Engineer: Which surface does this 85-residue minibinder cover on its target, a type II toxin-antitoxin HicA family toxin from Cyanophyceae?

Target: MAIELNSNQQKIYDAIWDEPITRKLKFSKVDGLLSSICENRISRKGSPNVAFAHHGESWGMHRPHPDKGLKTPYIQQIRLFLIDSGLKEEIEADD

Starting binder: GKEEEKLFEKYLKEFEKVFEDPKLSRSEVFKILAKAVQELSEEMLKEIGRKLKELIKKHLTENQQKAFYYAFGFSPDEIEKLLNQ

Co-folded model of the target and the binder:
């Protein structure tokens, strides 16, 4: 169904789709967005790793420390996850 | 300890059951994973990951496999080895 993003979430979501791909989008921002909209955020206490799952699809990475701009391949992976999970369709629904 | 070993066997059986279910639910796989990472040590999670490697490869796409292994605490280099075996 449709997902409504607040203003801050929308800015983060839009940045994921910037062309050319931004180098300024930090993991913590994507973490906040995905945590709010995915069925599961999976991270063991003390682990640098995190994964997100939604509708049987998933994406994960080793969290950067310190928090810094995501490299291009990670943004491409996040885009595929948003598409394949159905999140992109749910967020962009006209309802 | 004995309690940790019981939890290890519990989760290993849960994963095997869901992977071998004819109506495989990938959502259920990740739901079980979310619980396991809260209750098991990293070493036990990694051992489960190694034992389930063939089931993970058989039933999950590469991206799903990566997320699964990240959740278990594997490094990028370790994941690359697991995917290429």

Analyst: Mainly strands and adjoining loops. Binder helix 2 covers target Ile42 with Phe30, Leu33, Ala34 and Val37, while helix 4 lies along target residues Gly56 to His62. All structures and binding changes here are computed, with no measurement to confirm them. Each variant mutates the best binder so far, the parent.

Engineer: Categorise phenylalanine in place of both Leu33 and Tyr70, with serine in place of Val37.

Analyst: Predicted to be strongly affinity-reducing. In the parent, Leu33 and Val37 cover target Ile42, and Tyr70 rests on target Asn49 and Gly60 to His62. The variant cannot be placed reliably, leaving the cause unclear.

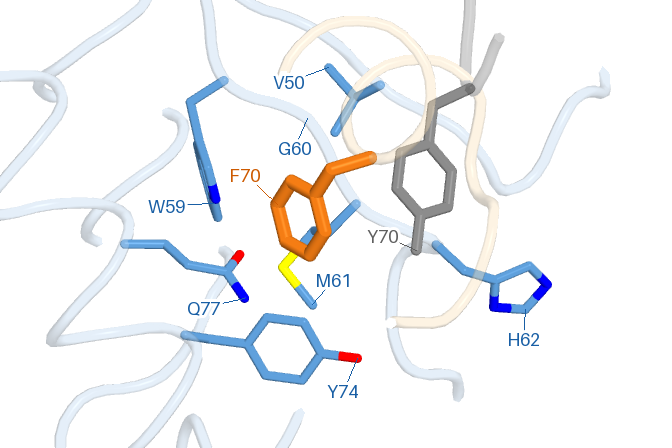
Phenylalanine (orange) in place of binder Tyr70 (gray), with target residues including Gly60, Met61 and His62 (blue). In every panel, a dashed line is a polar contact in that particular model; a bond that most other predictions lack is treated as absent in the text.

Engineer: Rate arginine in place of both Lys51 and Asn63 for affinity.

Analyst: Strongly positive, by prediction, so this becomes the parent. Asn63 only grazes target Ser58, whereas Arg63 forms a salt bridge with target Asp84. Binder position 51 makes no lasting contact either way, so the new charge pair is a plausible, though unisolated, cause.

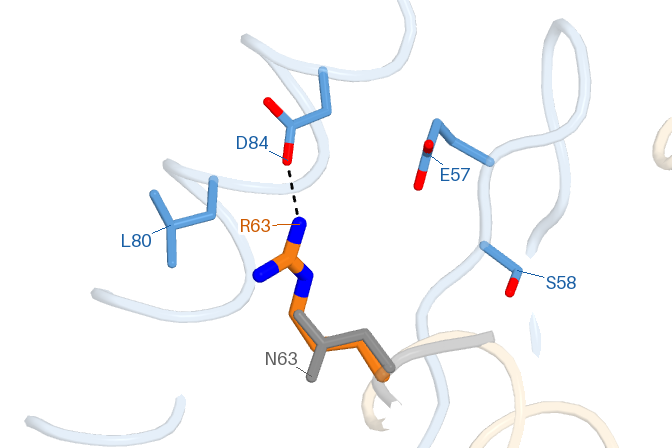
Arginine in place of binder Asn63, with target Glu57, Ser58, Leu80 and Asp84.

Engineer: How would the binder fare with tyrosine in place of both Lys31 and Phe74, and glutamate in place of Tyr70?

Analyst: Likely far worse than the parent. Tyr31 gains packing against target Asn40, but binder positions 70 and 74 lose their backbone hydrogen bonds to target Asn49. Glutamate also gives up the ring's broad packing, which a flexible, charged side chain probably cannot replace.

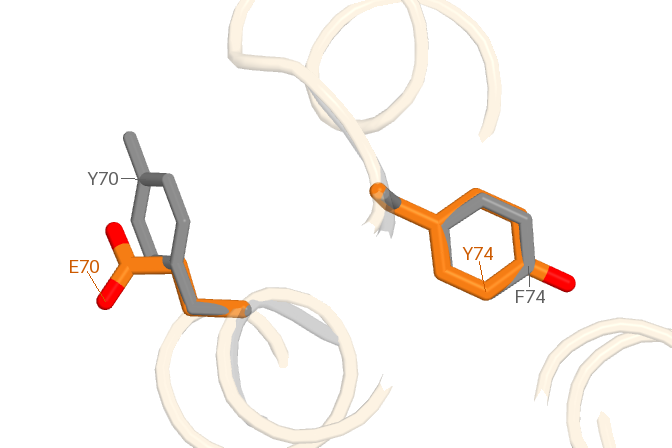
Glutamate in place of binder Tyr70 and tyrosine in place of Phe74.

Engineer: Is binding impaired by tyrosine in place of both Phe30 and Leu33?

Analyst: Yes, severely, in the prediction. Both original residues touch target Ile42, where polar hydroxyls and added bulk may fit poorly. No dependable pose emerges to check that.

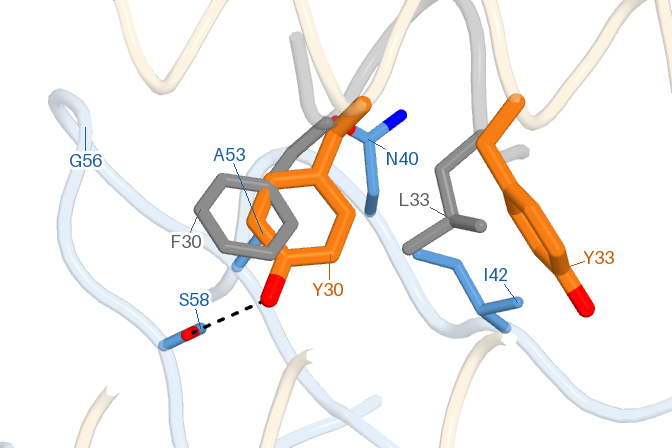
Tyrosine in place of binder Phe30 and Leu33, with target Ile42, Ala53 and Ser58.

Engineer: Categorise tryptophan in place of Phe30, serine in place of Glu43 and glutamate in place of Asp77.

Analyst: Affinity-enhancing, as modelled, and all three carry forward. Trp30 leaves target Ile42 but keeps Ala53 and Ser58, and hydrogen-bonds to the target's Gly56 backbone. Its ring NH, which phenylalanine lacks, may explain the gain; the other mutated positions make no stable contact.

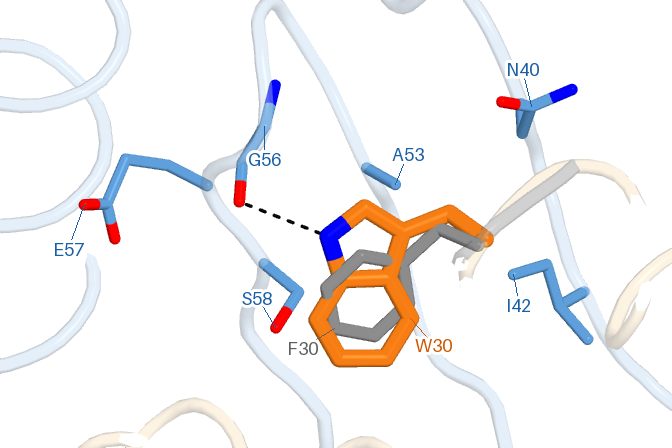
Tryptophan in place of binder Phe30, with target Ile42, Ala53, Gly56 and Ser58.

Engineer: Rate methionine in place of Leu33 with threonine in place of Arg63.

Analyst: Strongly negative for predicted affinity. Met33 still touches target Ile42. The parent's Arg63 now pairs with target Glu57 and Asp84, bonds to the Ser58 backbone and leans on Trp59. Short, neutral threonine merely brushes Ser58.

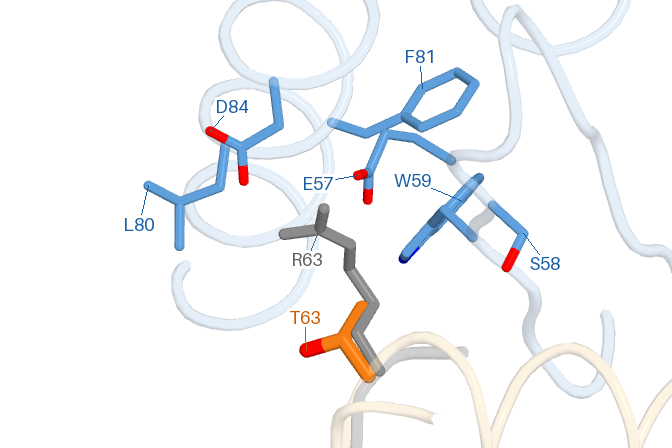
Threonine in place of binder Arg63, with target Glu57, Ser58, Trp59 and Asp84.

Engineer: Were the binder to carry lysine in place of Ala34 and aspartate in place of Pro76, how would it fare?

Analyst: Likely much worse than the parent. Lys34 settles against target Ile42, but Asp76 nearly loses proline's contact with target His62. Two hydrogen bonds to the target backbone also disappear: binder Trp30 to Gly56, and binder Gln38 to Ser43.

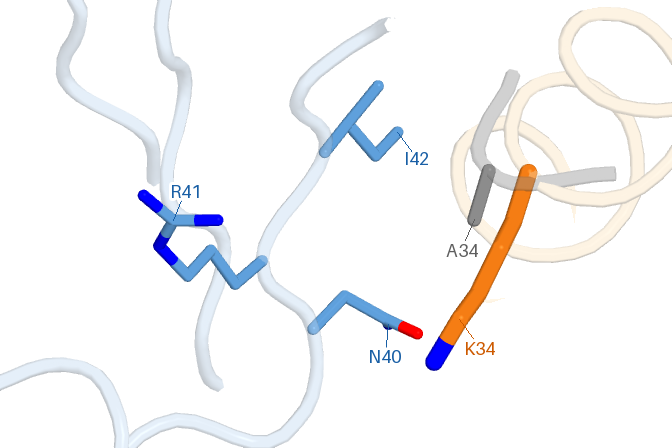
Lysine in place of binder Ala34, with target Asn40, Arg41 and Ile42.

Engineer: Is binding impaired by isoleucine in place of Val37, lysine in place of Arg63 and arginine in place of Pro76?

Analyst: Yes, a large loss is predicted. All three positions touch the target in the parent, but without a trustworthy pose for the variant, contacts cannot explain the result.

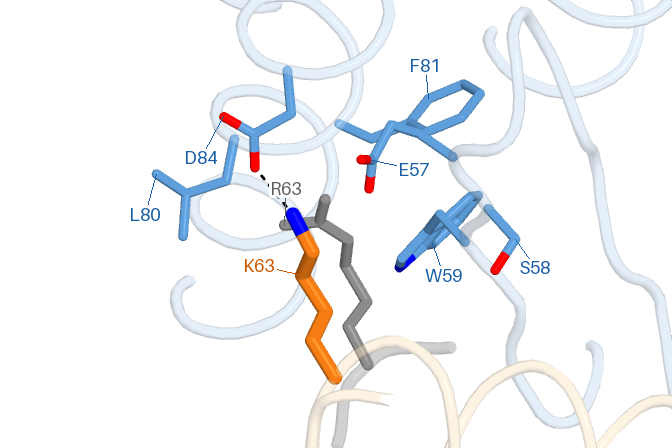
Lysine in place of binder Arg63, with target Glu57, Trp59 and Asp84.

Engineer: Categorise methionine in place of Leu33 with aspartate in place of Ser41.

Analyst: Affinity-reducing, as computed. Position 33 still meets target Ile42, and position 41 still skims target Arg44. However, binder Trp30 and Gln38 lose their hydrogen bonds, suggesting that helix 2 sits differently.

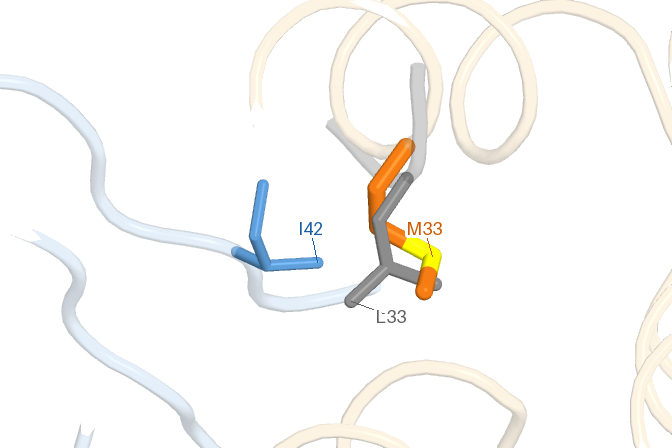
Methionine in place of binder Leu33, with target Ile42.

Engineer: Rate glutamate in place of binder Ser43 with serine in place of Thr61.

Analyst: Null, most likely: predicted affinity is about the same, and the parent stays. Neither position steadily engages the target, before or after. Restoring glutamate also suggests that Ser43 contributes little to the earlier gain.

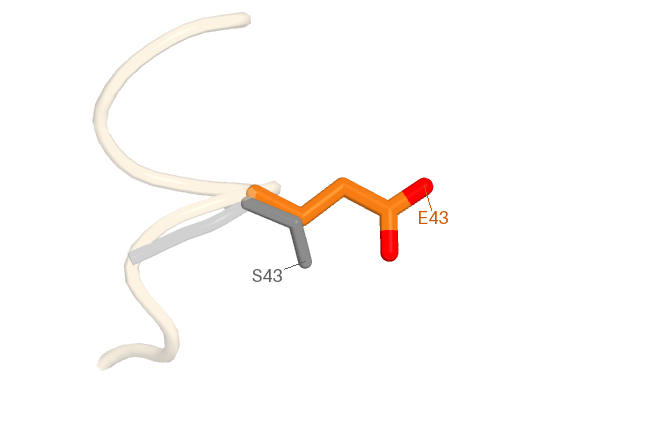
Glutamate in place of binder Ser43.

Engineer: How would it fare with glutamine in place of Lys31, lysine in place of Arg63 and methionine in place of Gln64?

Analyst: Likely far worse than the parent. Lys63 keeps both salt bridges but not the contacts with target Ser58 and Trp59, so charge alone may be insufficient. The other mutations could matter too: Met64 cannot keep the hydrogen bond to target Glu57, and Gln31 loses a faint contact with target Asn40.

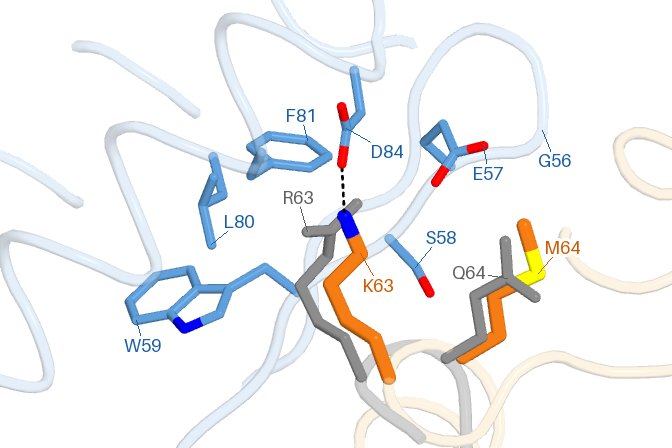
Lysine in place of binder Arg63 and methionine in place of Gln64, with target Glu57, Ser58 and Asp84.

Engineer: Is binding impaired by tyrosine in place of Trp30, valine in place of Ala34 and alanine in place of Val37?

Analyst: Yes, heavily, as modelled. Tyr30 hydrogen-bonds to target Ser58 instead of Gly56. Val34 gains packing against target Asn40 and Ile42, but the smaller Ala37 no longer reaches Ile42. Binder Arg63 also loses its hold on target Ser58 and Trp59.

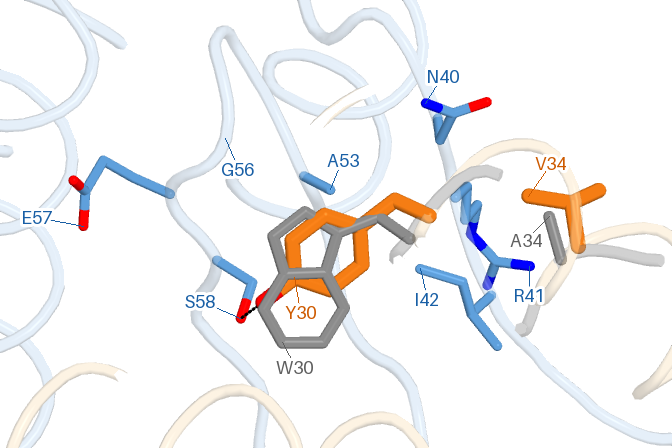
Tyrosine in place of binder Trp30 and valine in place of Ala34, with target Ile42, Gly56 and Ser58.

Engineer: Categorise glutamate in place of Ala34 with phenylalanine in place of Leu40.

Analyst: Expected to be sharply affinity-reducing. Phe40 keeps the backbone hydrogen bond to target Arg44. Glu34 gains a bond to target Asn40 but brings charge beside nonpolar Ile42, which may be costly. Binder Trp30 and Gln38 again lose their hydrogen bonds.

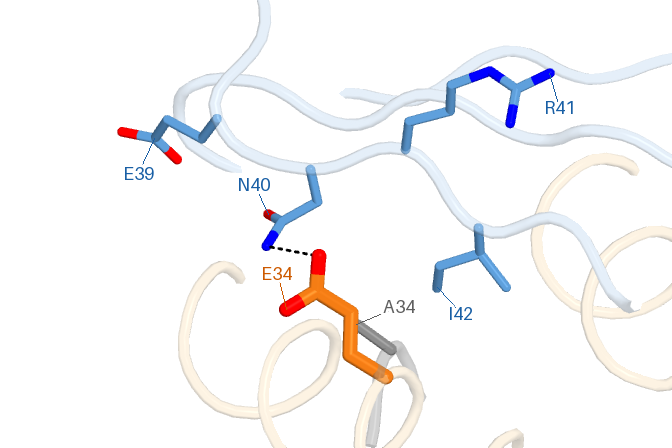
Glutamate in place of binder Ala34, with target Glu39, Asn40 and Ile42.

Engineer: Rate phenylalanine in place of Leu40, alanine in place of Glu42 and glutamine in place of Arg63.

Analyst: Strongly negative for computed affinity. Binder positions 40 and 42 meet target Arg44 as before. Gln63 hydrogen-bonds to target Ser58 and Gln77 but, being neutral, forfeits both salt bridges, a probable contributor.

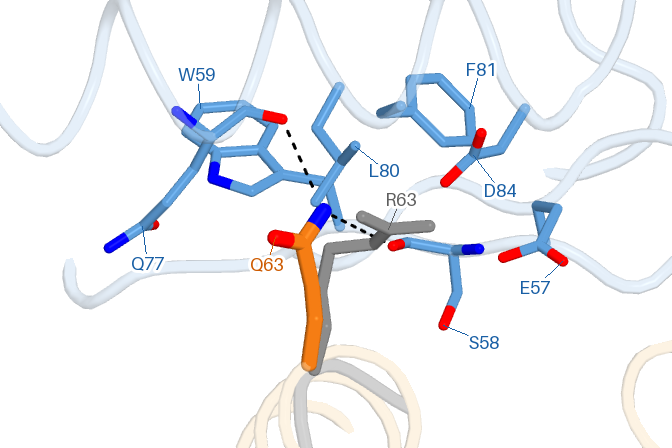
Glutamine in place of binder Arg63, with target Glu57, Ser58, Gln77 and Asp84.

Engineer: Were it to carry isoleucine in place of Leu33 and valine in place of both Ala34 and Ala67, how would it fare?

Analyst: Likely much worse than the parent. Ile33 and Val34 touch target Ile42, and Val67 stays against target Ser58 and Trp59. Yet binder Trp30 and Gln38 lose their hydrogen bonds, and Arg63 its bridge to target Glu57. Beta-branched residues may strain or displace these helices.

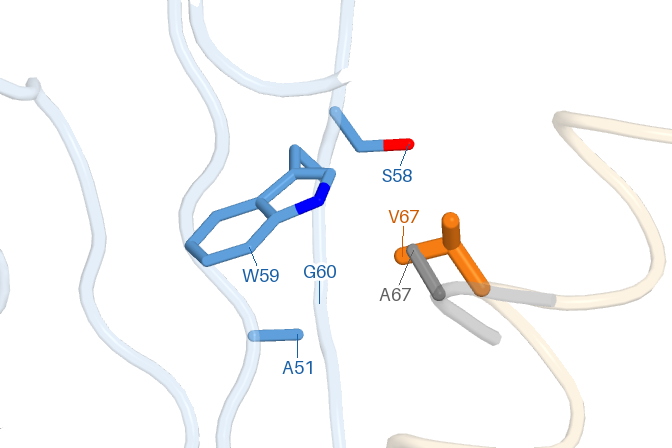
Valine in place of binder Ala67, with target Ala51, Ser58, Trp59 and Gly60.

Engineer: Is binding impaired by valine in place of Ser27, proline in place of Ser41 and leucine in place of Phe72?

Analyst: Not at all; it is predicted to improve, and all three are kept. Val27 trades serine's hydrogen bond to target Gly56 for packing against His55. Pro41 still only skims target Arg44, and position 72 remains without steady contact. Binder Trp30, Ala34 and Ala71 regain packing around target Ile42, which may explain the gain, though no single mutation can be credited.

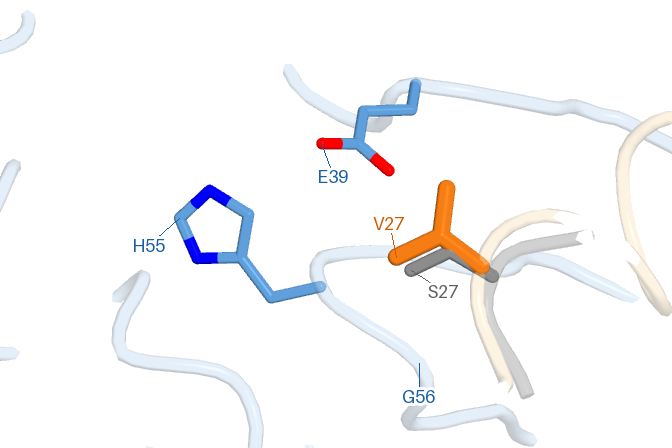
Valine in place of binder Ser27, with target Glu39, His55 and Gly56.

Engineer: Which design is best overall?

Analyst: That variant, combining Val27, Trp30, Pro41, Ser43, Arg51, Arg63, Leu72 and Glu77. Its interface is confidently modelled, and its predicted binding is far better than the starting binder's.

Its sequence: GKEEEKLFEKYLKEFEKVFEDPKLSRVEVWKILAKAVQELPESMLKEIGRRLKELIKKHLTERQQKAFYYALGFSPEEIEKLLNQ

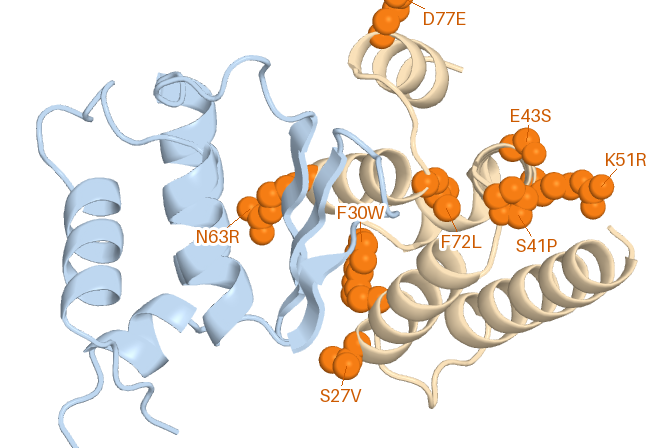
The whole final complex, target pale blue and binder pale orange, with mutated side chains as orange spheres.

Engineer: What does this target want from a binder?

Analyst: The predictions favor nonpolar cover for target Ile42 from binder Leu33, Ala34, Val37 and Ala71, with Trp30 also bonding to target Gly56 and Val27 against target His55. They favor Arg63 bridging target Glu57 and Asp84, polar Gln64 beside it, small Ala67 against target Trp59, and aromatic Tyr70 and Pro76 by target His62.

They disfavor replacing binder Leu33, Val37, Arg63, Tyr70 or Pro76, enlarging Ala34, or disturbing the hydrogen bonds from Trp30 and Gln38 to the target backbone. Since the mutations come in groups, each preference is an inference.